# Mutational analysis of a minibinder for a DUF5063 domain-containing protein

The target was a DUF5063 domain-containing protein from Sphingomonadaceae.

Target sequence: MAINDQIANVESSCRAYLDLLRSAPADPRERQLLLATALDHLCAAYNQTSDVEPDSTDVDAPRTDMKQFGGQAASSFPELGFYPQVHPLEGFEQEIGQGWGLDDLTDIASDLAEVLWFLDQRRVNDAIWQFRWGYENHWGHHLHNLRRYLHNLLYWG

Starting binder sequence: GKEKQIKQLENAIKELKDFLERVKAVDDFADVLEEVPKKFYIMPTMFKVILDRLKYDRGISKAQKDELKLYVINRLEFIIEFAEDVLKKAKSQ

A model of the two together, with the target as the first chain:
């Protein structure tokens, strides 16, 4: 995939997620279907990227407004609660932990906002690097936990 | 239901506050991170990355450890405040 197409896909998937968090439909099923689509597009965008060398190691994005994102999450998706979770690679004797849907939404939003900041600065390699690192190490874990919970809200519950 | 979610949130806040105080109390907080409460175990994929670095990066400096500790403290303070805000809203409805 051409680099400009990769950048466009990353930008559009990040913006679509953040736009949904800012203003979700009132109907819970409708917003949950839109959220599932937005999360799936983020995964597709990641899979279409390749490793890049960052433009700089000395530039950090400004701290994101976690309170704003938390408030948006609670306002837009108030039905997302706690859910049981296990870590698939830690074996059967692990204790069952808990995820929190509002925390998942907030952590994903914070990381994607940093990616968009790099894009706004025209630091495309830094943005792609940050997007990929976050998927592999942070927001991607939140995404997959949330996506499984969301699937059960939509089709099992 | 709503009552169950309120109780879960109250318990989570209590555990997070205890964990925050324990992290603040020690210079070498790796052992504290290994005792992640169930809520932290799910929330802190970054804490797992931090713990792995603390345990396996033989070149890590004290300044780098201090920076990681500050990150952990700031994340805990944020999530406690966020959980308290959500709890307040849930009780007012």

All structures and binding effects described here were computed, and experiments would be needed to confirm them.

## The binder's loop and helix 4

Y41F gave a predicted gain over the starting binder and became the working design. In the loop between binder helices 2 and 3, Tyr41 had rested against target His87. Phe41 lay across target Gln85, Val86, His87, Gly97 and Gln98, with a backbone hydrogen bond to Gln98. Removing the hydroxyl may have let the ring settle more easily on this surface.

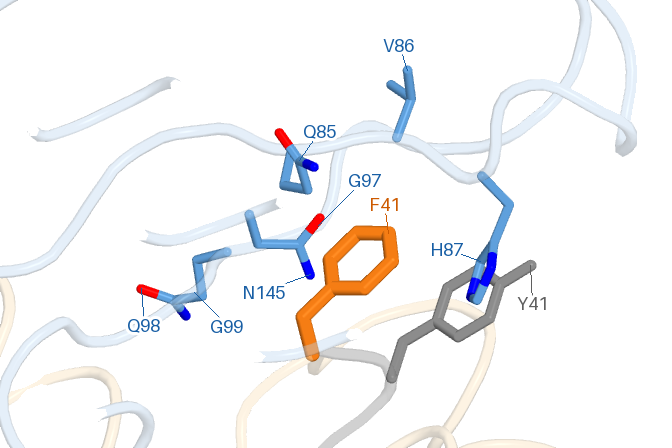
Y41F near target Gln85, Val86, His87 and Gln98, with the old binder laid onto the new pose, the old side chain gray, the new one orange and target residues blue. The close-ups each come from a single predicted structure, whose polar contacts are dashed; the description keeps to bonds found in a majority of the models.

F82M caused a large predicted loss and was discarded. Binder Phe82, in helix 4, had nestled against target Gly70, Trp100 and Leu102. The mutant could not be placed reliably on the target, so its contacts are unknown. A flexible methionine probably replaces a broad, rigid ring poorly at this hydrophobic site.

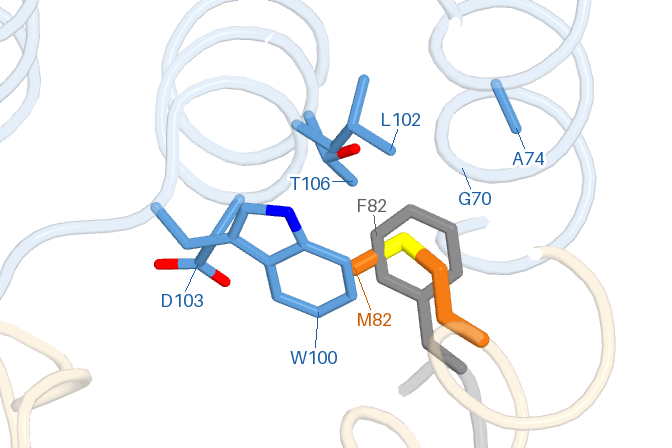
F82M with target Gly70, Trp100 and Leu102.

Predicted affinity decreased with R75Q, which was also dropped. Arg75 in binder helix 4 had formed a salt bridge with target Asp107, whereas the neutral Gln75 made no lasting contact. This acidic site appeared to favor a positive partner.

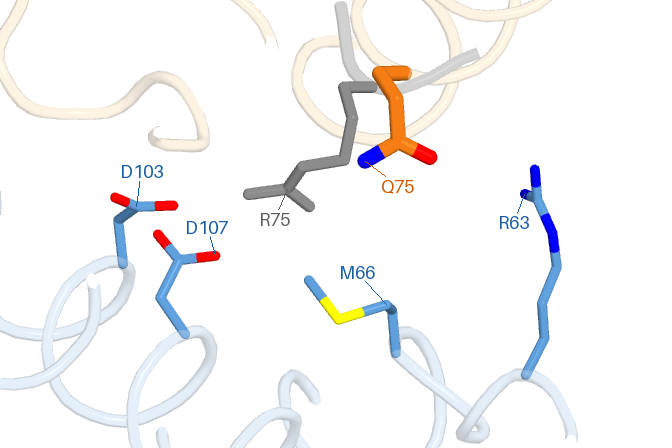
R75Q with target Asp103 and Asp107.

## Binder helices 2 and 3

T45G produced a large predicted gain and entered the working design. Thr45 in binder helix 3 had pressed against target Asn137, His138 and His141, while Gly45 only grazed Asn137 and His141. Binder Pro44 now met target His141 and His142, and binder Met46 formed a backbone hydrogen bond with target Asn137, although binder Ile42 left target Asp103. Removing the side chain seems to have allowed a closer backbone approach.

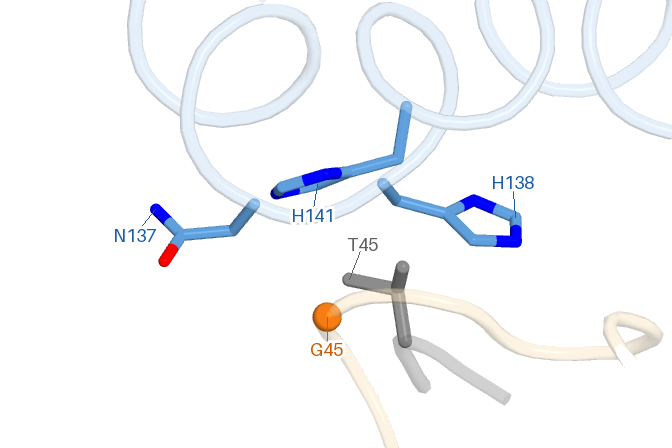
T45G with target Asn137, His138 and His141.

P37Y increased predicted affinity and was retained. Pro37 in binder helix 2 had offered only a backbone hydrogen bond to target His87. Tyr37 kept that bond, leaned on His87, and added side-chain hydrogen bonds to target His87 and Glu90. A ring with a polar tip plausibly suits this pair. Binder Met43 also reached target His138, and binder Lys48 formed a salt bridge with Glu90.

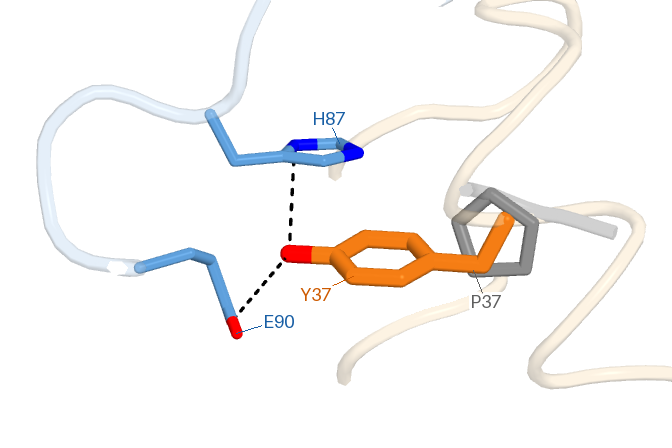
P37Y with target His87 and Glu90.

Q5H+K39H+F41L led to a large predicted loss and was rejected. In the binder, His5 lost the hydrogen bond from Gln5 to the backbone of target Pro78, and His39 lost the backbone pairing of Lys39 with target Gln98. Leu41 abandoned the Phe41 site for target Phe82, Gly99, Trp100 and Asp103. Binder residues 40, 42 and 44 also lost contacts, suggesting a displaced loop, but no single mutation could be blamed.

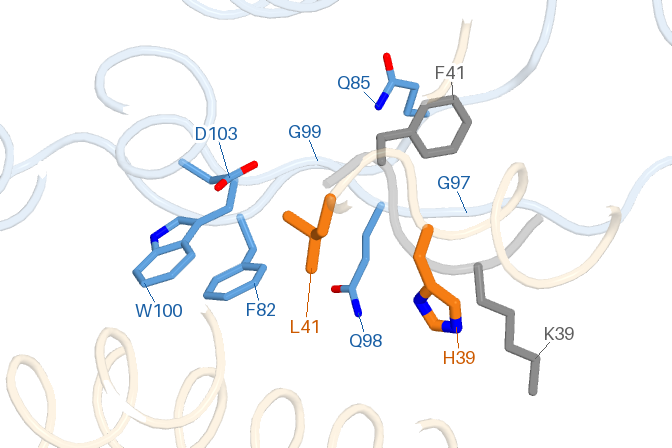
F41L and K39H with target Phe82, Gln98 and Trp100.

## The interface margins

A90L left predicted affinity essentially unchanged and was not kept. Neither alanine nor leucine at this position in binder helix 4 held a contact with the target.

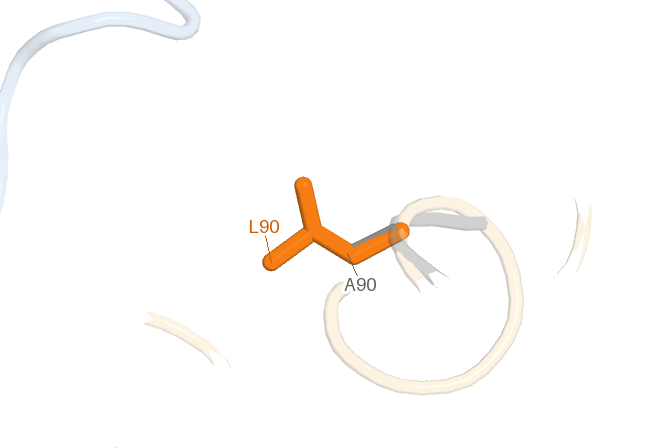
A90L, with no target residue close enough to be drawn.

Q5M was likewise neutral in the prediction and was set aside. In binder helix 1, the hydrogen bond from Gln5 to target Pro78 gave way to faint methionine contacts with target residues 78 to 81. Target Glu90 gained packing from binder Tyr37 but lost its salt bridge with binder Lys48.

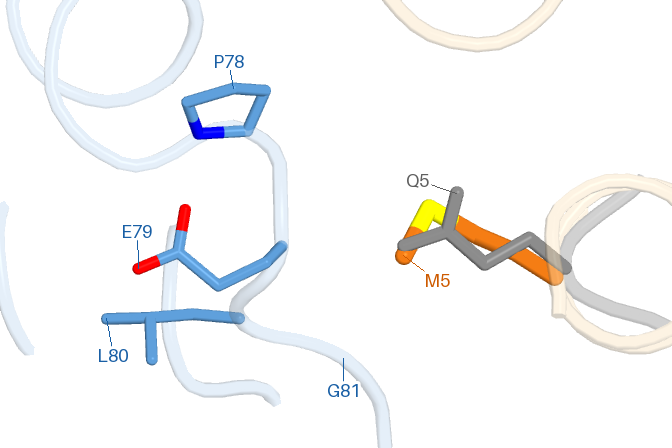
Q5M with target Pro78, Glu79, Leu80 and Gly81.

## Around the target's histidines

Predicted affinity fell sharply with M43E, and the working design stood. Met43 in the binder loop had lain against target His138. Glu43 hydrogen-bonded to that histidine but brought a negative charge close to target Asp107, and repulsion probably outweighed the new bond. The Lys48 salt bridge also disappeared.

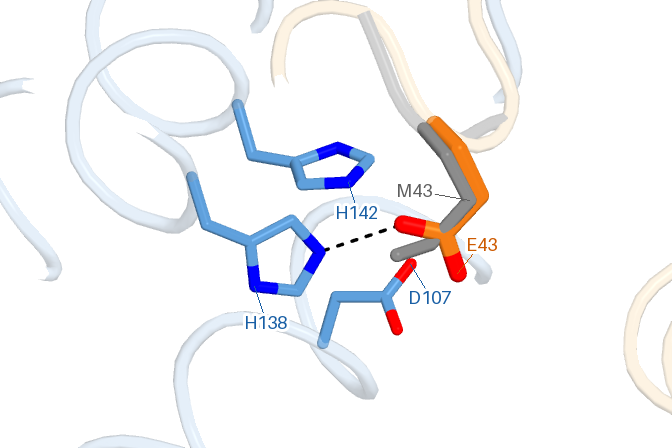
M43E with target Asp107, His138 and His142.

M46I had no appreciable predicted effect and was not adopted. Like methionine, isoleucine at this site in binder helix 3 contacted target Trp133 and His138 and kept the backbone hydrogen bond to Asn137. The Lys48 salt bridge was again absent, suggesting that it contributed little.

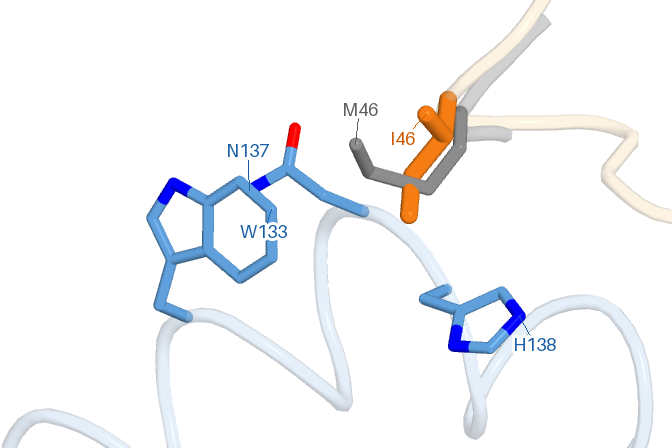
M46I with target Trp133, Asn137 and His138.

Q5F+G45A+V49L brought a predicted loss and was discarded. Binder Phe5 exchanged the Pro78 hydrogen bond for contact with target Phe82, while Leu49, like valine, only brushed target Asn137. Binder Ala45 pressed on target Asn137 and His141, and neighboring Pro44 lost His141. Renewed crowding at position 45 would agree with the T45G result, but this mutant did not isolate it.

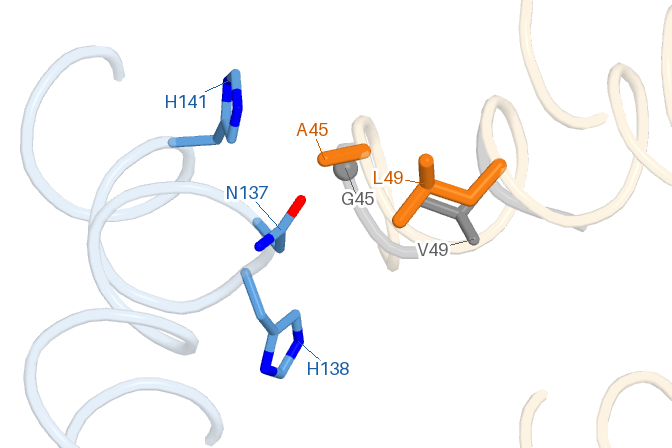
G45A and V49L with target Asn137, His138 and His141.

The reversion F41Y decreased predicted affinity, so phenylalanine stayed. Binder Tyr41 preserved the packing and backbone pairing of Phe41 and even added hydrogen bonds to target Val86 and His87. The Lys48 salt bridge was lost, as it had been in neutral mutants. These contacts did not explain the decrease, although stripping water from the hydroxyl may cost more than its bonds return.

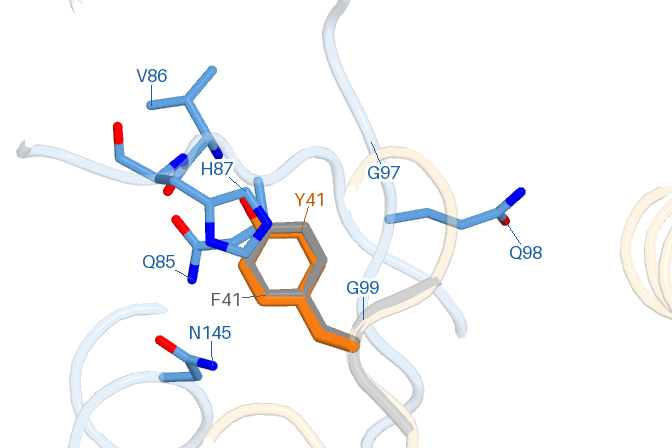
F41Y with target Gln85, Val86, His87 and Gln98.

M43A+L68Y+R75K yielded a predicted gain and became the working design. Binder Ala43 gave up the methionine's contact with target His138 and only skimmed His142. In binder helix 4, Lys75 preserved the salt bridge to target Asp107, and Tyr68, like leucine, had no stable target contact. Binder Tyr37 gained packing on target Glu90, while binder Pro44 lost target His141 and His142. The contacts offered no clear cause, and credit could not be divided among the mutations.

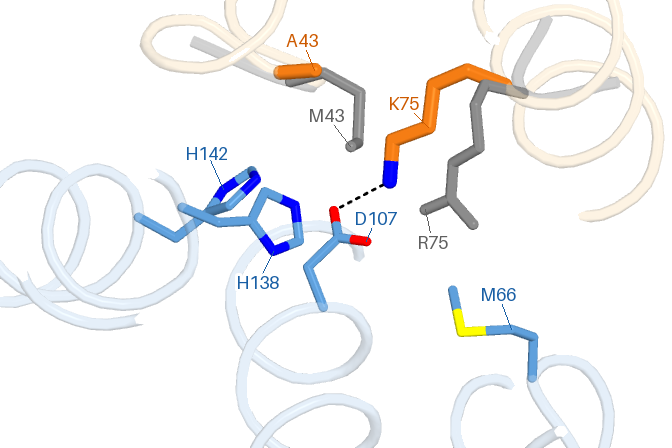
R75K and M43A with target Asp107, His138 and His142.

## Binder helices 1 and 3

Q8E+L9Y+V49Q gave neither a predicted gain nor a loss and was not carried forward. Binder Tyr9 retained the leucine's contacts with target Phe82 and Trp100 and added a hydrogen bond to Trp100, while binder Gln49 gained one to target Asn137. However, binder Glu8 touched target Phe82 more lightly than glutamine had, and binder Val86 lost Trp100. These changes may have offset one another.

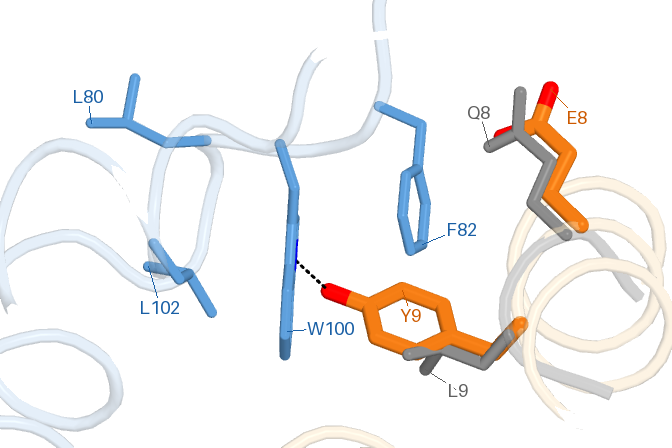
L9Y and Q8E with target Phe82, Trp100 and Leu102.

Q5M, applied to the updated working design, again made little predicted difference and was left out. Both glutamine and methionine at binder position 5 now made only glancing contact with target Pro78.

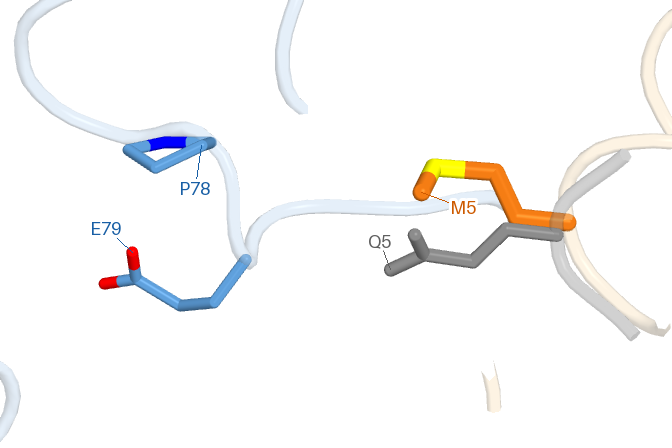
Q5M with target Pro78 and Glu79.

With M46I in this background, predicted affinity also held steady, and methionine was kept. Binder Ile46 stayed against target His138 but lost the methionine's contact with Trp133, and binder Tyr37 no longer packed against target Glu90. Neither contact appeared critical.

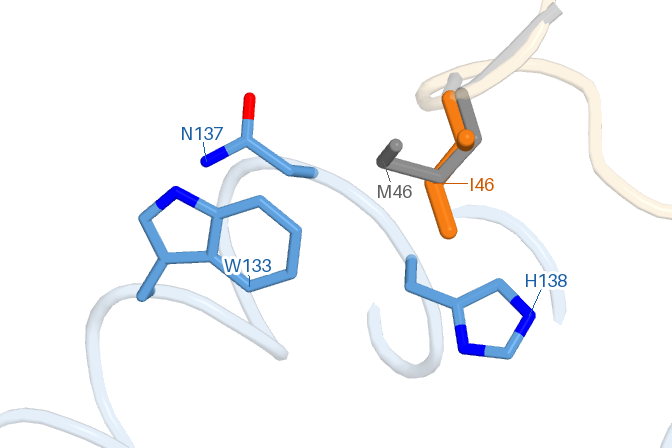
M46I with target Trp133, Asn137 and His138.

## What the target favors

The best design carried P37Y+Y41F+M43A+T45G+L68Y+R75K. It showed a large predicted gain over the starting binder, and its interface was modelled with confidence.

Final binder sequence: GKEKQIKQLENAIKELKDFLERVKAVDDFADVLEEVYKKFFIAPGMFKVILDRLKYDRGISKAQKDEYKLYVINKLEFIIEFAEDVLKKAKSQ

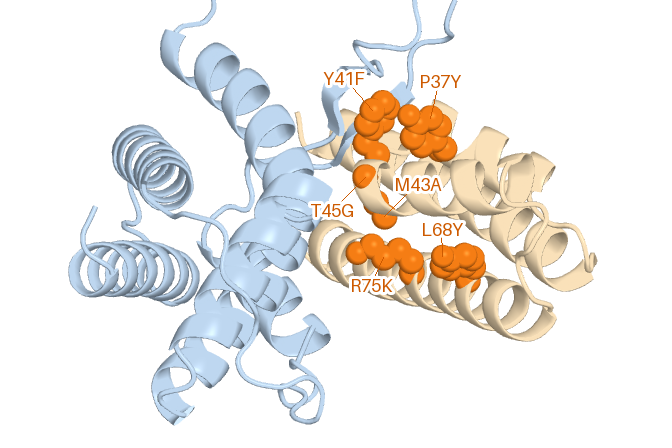
The final complex, with the target pale blue, the binder pale orange and side chains that differ from the start shown as orange spheres.

The predictions favor a hydrophobic face around target Trp100 and Leu102, with an aromatic ring at binder position 82 supported by Leu9, Ile79, Ala83 and Val86. Beside target His87, they favor phenylalanine at binder position 41 and tyrosine at 37, with the binder backbone paired to target Gln98. Glycine is preferred at binder position 45, facing target Asn137 and His141, while either methionine or isoleucine serves at 46. Binder position 75 calls for a positive charge opposite target Asp107.

The predictions argue against methionine at binder position 82, tyrosine at 41, a threonine-sized side chain at 45, loss of the charge at 75, and an acidic residue at 43 near target Asp107. Methionine at binder position 5 and leucine at 90 offered no predicted benefit, and extra hydrogen bonds alone were no guarantee of higher predicted affinity.